A binder aimed at the edge of a β-sheet has to satisfy exposed backbone amides and carbonyls while also covering the hydrophobic side chains beside them and accommodating nearby charges. The single-stranded DNA-binding protein from Bacteroidota presented such a site, made of strands flanked by a helix and a long, polar tail. A 74-residue minibinder was mutated against it in steps, each compared with the parent sequence, meaning the best design up to that point. All structures and binding outcomes described here were computed, and none was measured.

The target sequence was: MRGVNKVMLIGNLGKDPDLQTLEGNIAVVKFPLATTETYKDRNGKLLSQTEWHTVVLWRGLAELAQKYLHKGSLIYVEGRLRTRSWEDKEGNKKFATEVVGDNLIMLEKRNDSQHHSENIEGYNPDTPNIDPEGNLPF

The starting binder sequence was: EDYRAVSLNGNRILKTIEKDNYFFIAIRDIRTGEYRLLALRMEDGKLTPVAIYESKDGKFRFKVGDKEFSFDLQ

Predicted structure:
């Protein structure tokens, strides 16, 4: 069965990426990403609404994220939704929906008059960023 | 204050455009050939995300706030 599962987000990291290395030297990071939308209510008052997304990055992209990103970093990420489930100690079924990132652009403030854009080489996008077991150690 | 965009994977940044207090990042998905334009408002030293636009031919026409923009990336 086929469908479309695509997510594009621009937002700020809620904390520093924390790289974990799983069996087989598979790198993974997970971090919260805040997206904030501003709108006017019926009276014209400006309001904000923030949505938090759990972003998961694998392998080479995880390593690049660990190297370059920090709390507060503004990024564009695209990827797909994945929902995982588990039972807690009391037998309650729990769910978490995460964004598994495939591509990432970092937006940063410069301290000099250098170029405004850059592409980092060395990552092969044909490798799927998939958690084979659906659970993360962190 | 100057801003930059760094692609860590997948998309190629074609260029950035600063116009009318907006910072636009033009990208092309190498695998599909589709174009995207990321729009951010520049305010008080901050970038605030506004929109993501997509195009198959690299042509964009849109409004943000009261301002109209037109870009051709080909």
């Amino acid at each position: 069965m086929r469908g479309v599962n695509k997510v594009m987000l621009i937002g700020n990291l809620g904390k520093d990426p924390d790289l974990q290395t799983l069996e087989g030297n598979i790198a993974v990071v997970k971090f919260p990403l805040a997206t904030t939308e501003t709108y006017k209510d019926r009276n014209g008052k400006l309001l904000s609404q923030t949505e938090w997304h759990t972003v998961v990055l694998w392998r080479g992209l995880a390593e690049l994220a660990q190297k370059y990103l920090h709390k507060g970093s503004l990024i564009y990420v695209e990827g797909r939704l994945r929902t995982r489930s588990w039972e807690d100690k009391e037998g309650n079924k729990k769910f978490a929906t995460e964004v598994v990132g495939d591509n990432l652009i970092m937006l940063e403030k410069r301290n000099d008059s250098q170029h405004h854009s850059e592409n980092i080489e060395g990552y092969n996008p044909d490798t799927p960023n998939i958690d084979p077991e659906g659970n993360l150690p962190f | 204050e100057d801003y930059r965009a760094v692609s860590l994977n997948g998309n190629r940044i074609l260029k950035t455009i600063e116009k009318d207090n907006y910072f636009f990042i033009a990208i092309r998905d190498i695998r599909t050939g589709e174009y995207r334009l990321l729009a951010l408002r520049m305010e008080d030293g901050k970038l605030t995300p506004v929109a993501i636009y997509e195009s198959k031919d690299g042509k964009f026409r849109f409004k943000v706030g009261d301002k109209e923009f037109s870009f051709d990336l080909q």

In the starting model, the binder's first strand paired with the target's edge strand through Arg4, Val6 and Leu8, while Ala5 and Ser7 made backbone hydrogen bonds to the tail. The binder's remaining strands laid mostly hydrophobic side chains across the target's sheet.

The first step, I25W, was predicted to be harmful. On the binder's third strand, tryptophan rested against target Leu107 just as isoleucine had, and binder Asn9 and Asn11 even gained contacts. The contacts therefore did not explain the loss, although the large indole had found no additional partner.

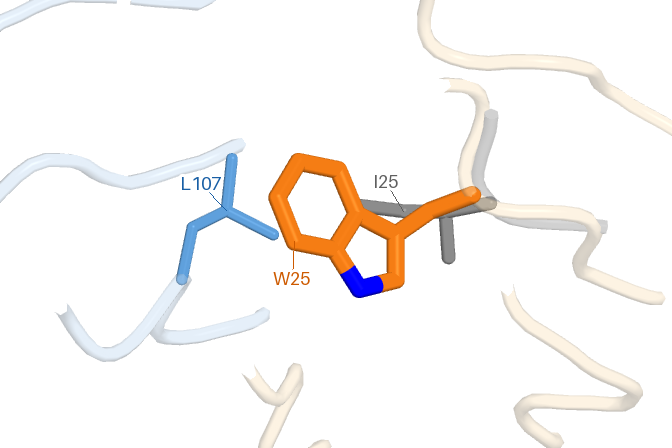
I25W beside target Leu107, with the old side chain in gray, the new one in orange and target residues in blue. Here and below, any dashes link polar atoms that lie close in one sampled model; the discussion ignores those that don't recur across predictions.

Computed binding also went down with Y3W/I25M/L47M. Trp3 and Met25 extended their reach to target Glu108 and Ile105, respectively, but Met47, in the fifth strand, only grazed target Leu74, which leucine had covered. Flexible methionines may have fitted the sheet less snugly than branched residues, though no single mutation could be blamed.

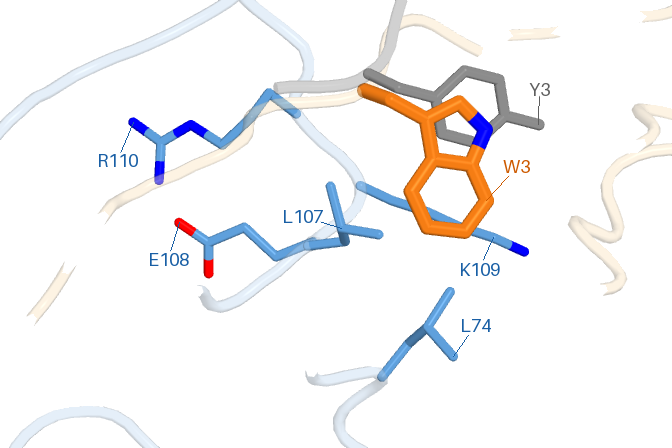
Y3W with target Leu74, Leu107, Glu108, Lys109 and Arg110.

I13Y was expected to reduce affinity sharply. Ile13, in the second strand, had lain against target Ile105 and hydrogen-bonded through its backbone to Asn119 in the tail. Tyrosine kept neither interaction, suggesting that the space between sheet and tail suited a compact aliphatic group better than a long phenol.

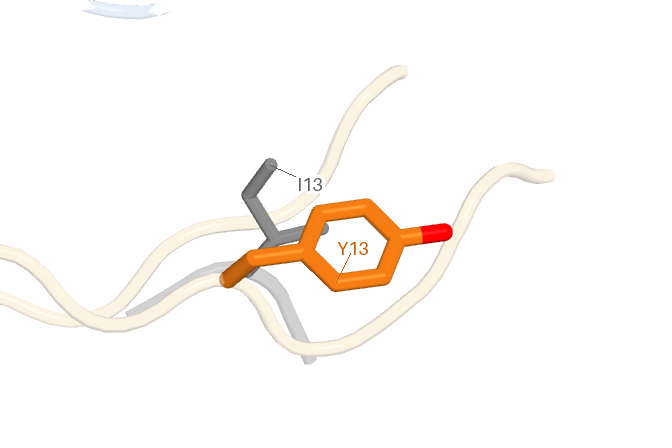
I13Y, with the old binder laid onto the new pose and no target residue close enough to be drawn.

The next step, I27W, was computed to be strongly unfavorable. This third-strand position still contacted target Tyr76 and Ile105, but despite some gains elsewhere, binder Asn11 and Ile13 lost hydrogen bonds and binder Ile52 left target Ile10. The indole was probably too large for the middle of the interface and displaced its neighbors.

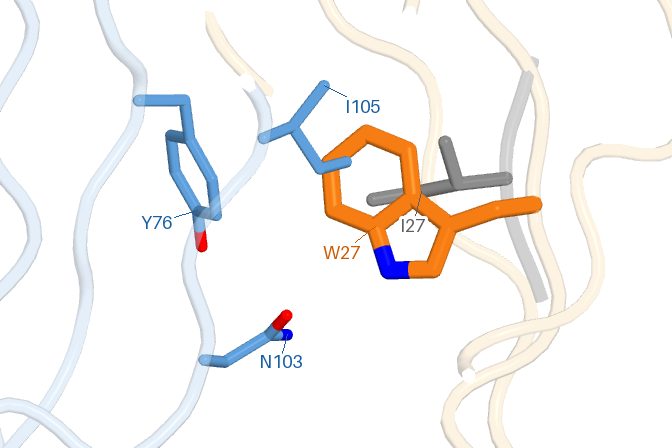
I27W among target Tyr76, Asn103 and Ile105.

With S7Q, the binder was predicted to bind far more weakly. Ser7 had nestled against target Asn119 and formed backbone hydrogen bonds with Glu118 and Ile120, whereas glutamine merely brushed Ile120. Binder Arg4 and Ile13 lost tail contacts too, so a small side chain seemed necessary for the tail to approach closely.

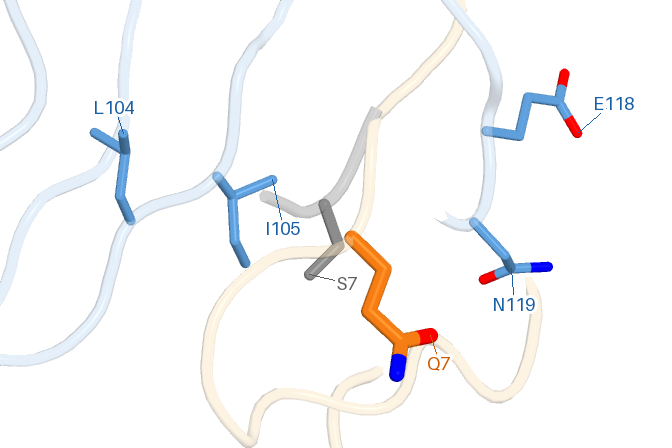
S7Q with target Leu104, Ile105, Glu118 and Asn119.

Y3E/G10N/F23S was predicted to be harmful. Asn10, in a loop, gained a backbone hydrogen bond to target Asn103, but Glu3 gave up the contact with target Lys109 and Ser23 lost a marginal one with Leu107. The binder shifted, and its first two residues lost interactions with target Lys109 and Arg110. Removing two aromatic rings plausibly outweighed the new bond.

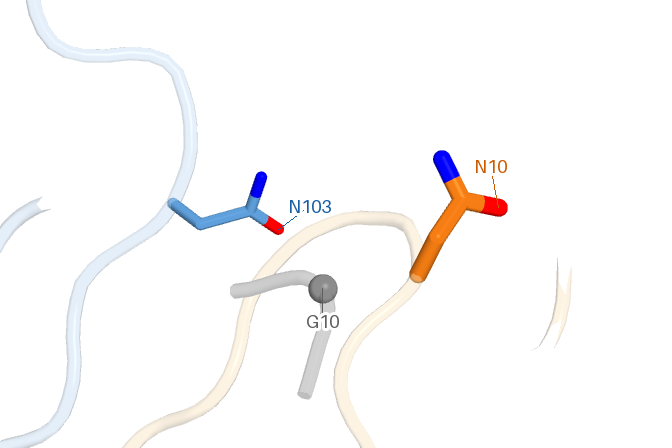
G10N beside target Asn103.

I52F lowered computed binding. From the fifth strand, isoleucine had spanned target Met8, Ile10 and Tyr76, while phenylalanine reached only Met8. A flat ring apparently matched this patch less well than a branched chain, although both were hydrophobic.

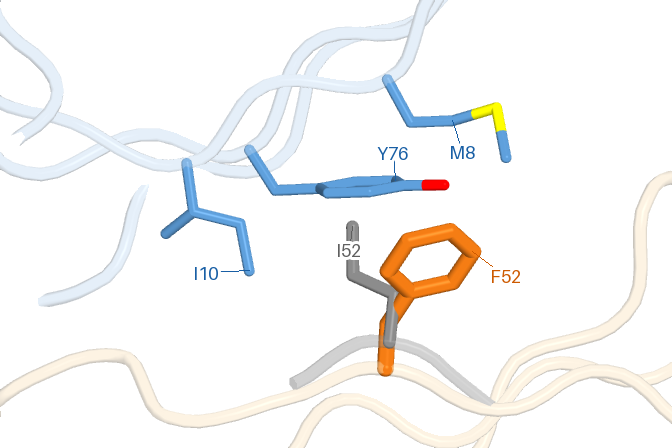
I52F against target Met8, Ile10 and Tyr76.

R31Q was predicted to be harmless, but offered no gain and was not retained. The loop arginine had touched target Pro125 and hydrogen-bonded to its backbone, and glutamine made no lasting contact. This peripheral link to the tail thus appeared to contribute little.

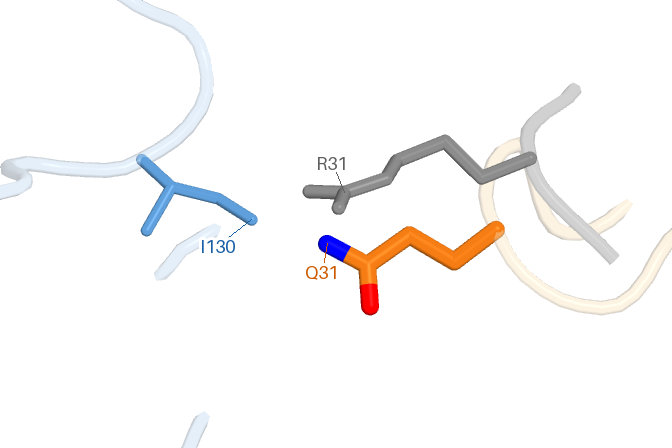
R31Q near target Ile130, with the old binder laid onto the new pose.

N9F/T16V/D29S was computed to be highly unfavorable, and the binder could no longer be placed reliably. In the parent sequence, Asn9 had bonded to the backbone of target Asp102 and touched Tyr123, Thr16 had skimmed target Ser117, and Asp29 had sat near the like-charged target Glu78. A phenyl ring at the end of the pairing strand may have caused crowding, but the three effects could not be separated.

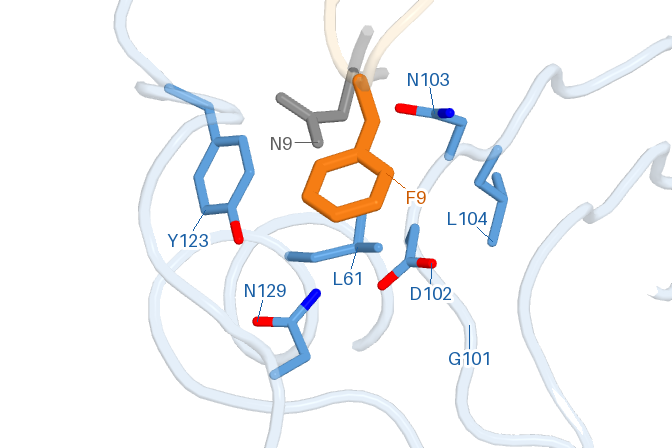
N9F laid onto the earlier design's pose, with target Leu61, Asp102, Asn103, Leu104 and Tyr123 among the residues drawn.

S7P was expected to reduce affinity severely, and it too left the binding geometry uncertain. Proline lacks an amide hydrogen and distorts strands, so it probably could not sustain the serine's backbone pairing with target Glu118 and Ile120.

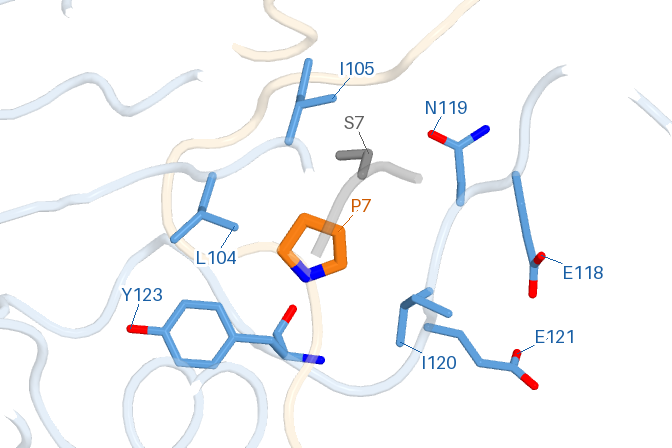
S7P laid onto the earlier design's pose, near target Leu104, Ile105 and Glu118 through Glu121.

Computed binding fell steeply with D2E/T16H/R36W. Glu2 kept the backbone bond to target Arg110 but not the salt bridge, and His16 scarcely reached target Glu118. In the fourth strand, Trp36 lay against target Lys6 and Met8, removing the arginine's proximity to the positive Lys6 but also its salt bridge with Glu78. Binder Asn11 let go of Glu78 as well, and leaving this carboxylate without either partner was one plausible cost.

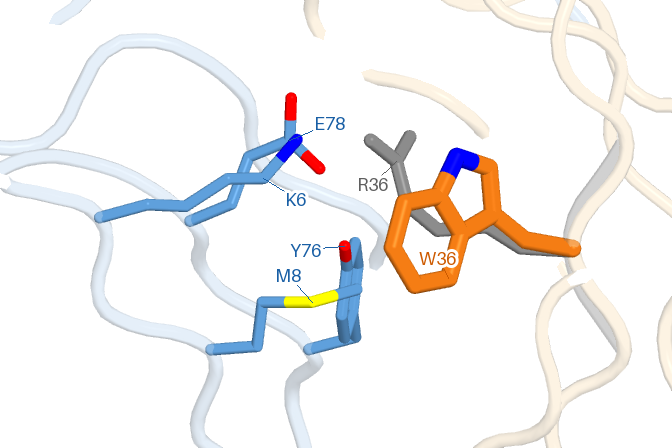
R36W with target Lys6, Met8, Tyr76 and Glu78.

The E18M variant was predicted to bind much more weakly and yielded no dependable complex. Glu18, in the second strand, had made no persistent contact with the target, so the interface offered no explanation. An effect on the binder's own fold was possible.

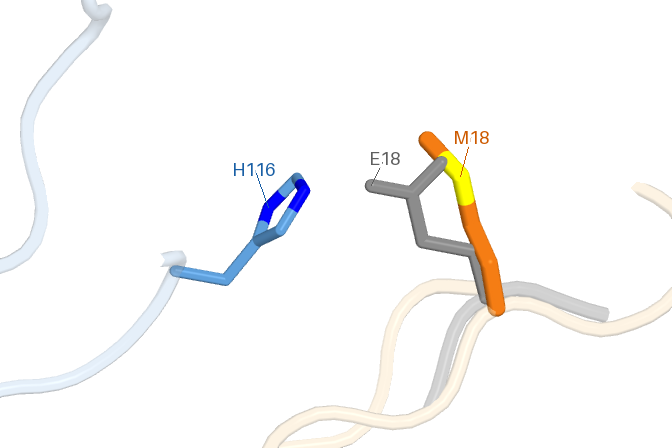
E18M laid onto the earlier design's pose, near target His116.

S7R/R12N/I25Y was computed to be very unfavorable. Arg7 lost the backbone bonds to the tail, Asn12 lost a faint contact with target Asn119, and Tyr25 stayed on target Leu107. The binder moved, breaking the salt bridge from its Arg4 to target Glu108. The result echoed the earlier single substitutions at positions 7 and 25, without isolating either.

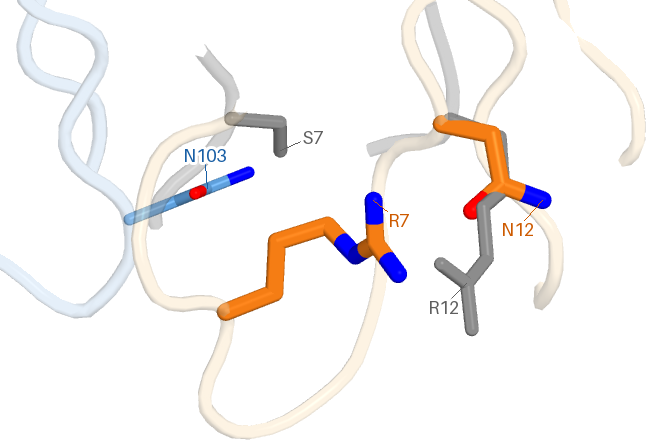
S7R and R12N near target Asn103, with the old binder laid onto the new pose.

N11Q left computed binding essentially unchanged and was set aside. The longer amide, on the second strand, preserved the hydrogen bond to target Glu78 and also touched Asn103, while binder Asp29 gained a salt bridge with target Lys6. Such exposed polar contacts may have done little more than replace interactions with water.

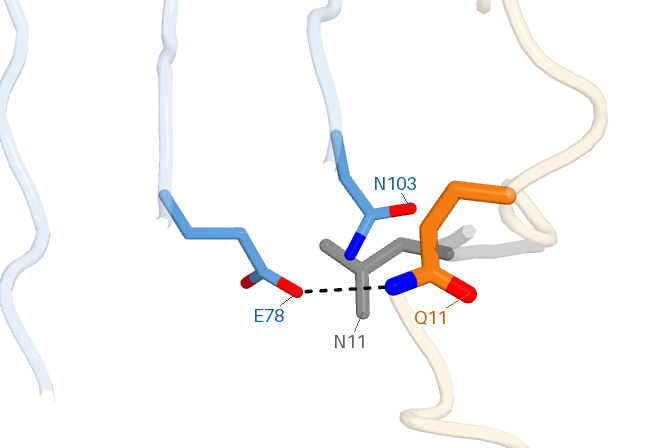
N11Q with target Glu78 and Asn103, the old binder laid onto the new pose.

Y3F/I13V/T16V was predicted to be very harmful, with no trustworthy placement of the binder. Each change was conservative: Tyr3, beside target Lys109, lost its hydroxyl, Ile13, on target Ile105, lost one carbon, and Thr16, near target Ser117, became nonpolar. Thinner packing at position 13 might have contributed, but T16V had also been present in an earlier variant that could not be placed, and the cause remained unresolved.

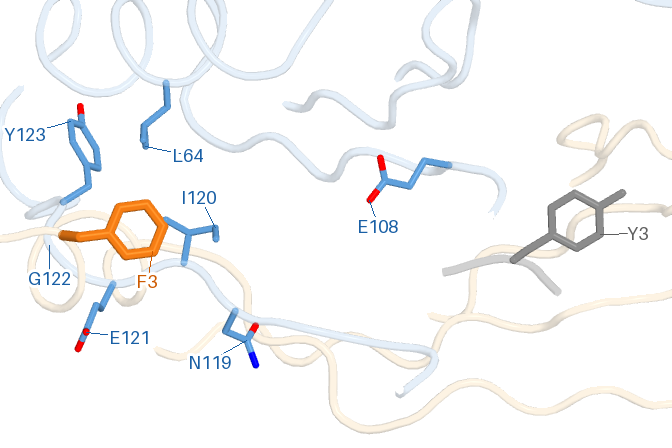
Y3F laid onto the earlier design's pose, with target Leu64, Glu108 and Asn119 through Tyr123.

D2E on its own was expected to enhance affinity, and this variant became the parent sequence. Near the binder's N-terminus, glutamate kept the backbone bond to target Arg110 but moved its packing and salt bridge from Arg110 to Lys109, displacing binder Glu1 as the lysine's partner. The extra methylene perhaps allowed a more comfortable reach. In hindsight, the predicted loss with D2E/T16H/R36W more likely came from the other two mutations or from the combination.

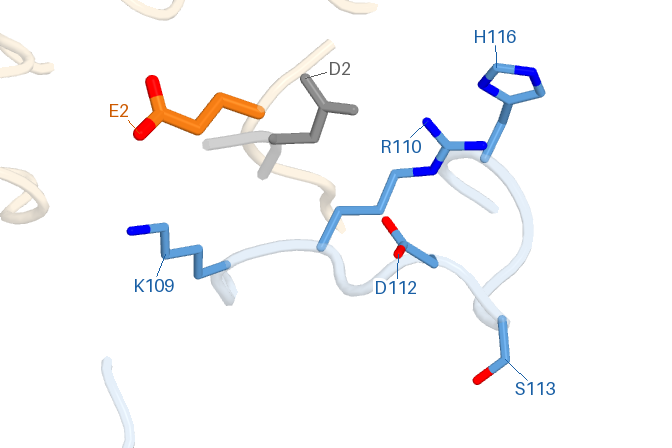
D2E with target Lys109, Arg110, Asp112, Ser113 and His116.

On this new parent sequence, computed binding went up with N9G/I27F/D29K, and all three mutations were kept. Gly9 gave up the asparagine's contacts with target Leu61, Asp102 and Tyr123 and paired with the backbone of Leu104. Phe27 covered target Tyr76 and Ile105 with a smaller ring than the earlier tryptophan. Lys29, on the third strand, replaced a like-charge encounter with target Glu78 by a salt bridge, although it now lay near target Lys6. Binder Asn11 switched from Glu78 to Asn103, and binder Leu8 from Leu64 to Leu69. The charge reversal was an attractive explanation, but the mutations were only tested together.

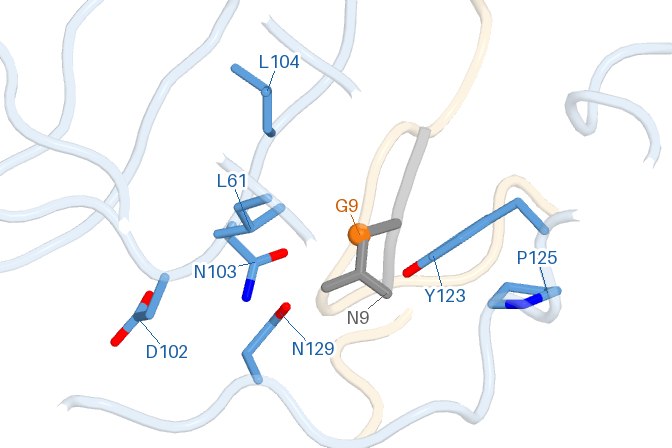
N9G with target Leu61, Asp102, Asn103, Leu104, Tyr123, Pro125 and Asn129.

The best design overall thus carried D2E/N9G/I27F/D29K. It was predicted to bind far more tightly than the starting binder, and its interface was modelled with confidence.

Its sequence was: EEYRAVSLGGNRILKTIEKDNYFFIAFRKIRTGEYRLLALRMEDGKLTPVAIYESKDGKFRFKVGDKEFSFDLQ

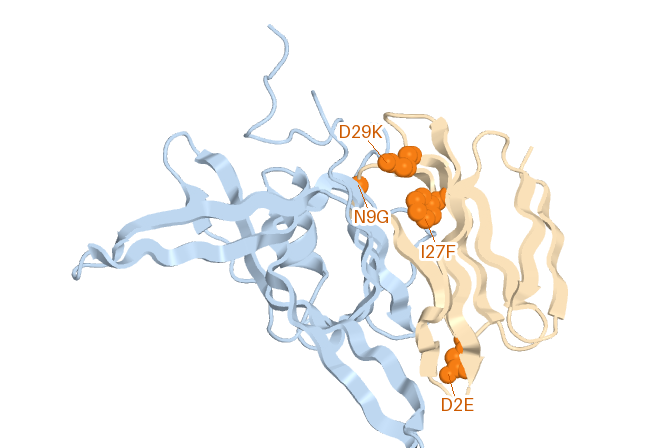
The whole final complex, with the target in pale blue, the binder in pale orange and side chains that differ from the start as orange spheres.

Taken together, the predictions favored a binder whose first strand paired with target Leu104, Met106 and Glu108, with Arg4 forming a salt bridge to Glu108, hydrophobic Val6 and Leu8 against Met106 and Ile120, and a small serine at position 7 beside the tail. Across the target's sheet they favored branched aliphatic residues: Ile13 on Ile105, Ile25 on Leu107, and Ile52 on Met8, Ile10 and Tyr76. The best design also placed Leu38 on target Tyr76 and Leu47 on target Leu74, and offered Lys29 and Arg36 to target Glu78. Gly9, Phe27 and Lys29 were supported only as a set. Glutamate was preferred to aspartate at binder position 2, although its salt bridge to target Lys109 did not persist in the final model, and positions 11 and 31 tolerated glutamine. The predictions argued against aromatic rings at positions 13, 25 and 52, tryptophan at 27, a long side chain or proline at 7, and methionine in place of Glu18.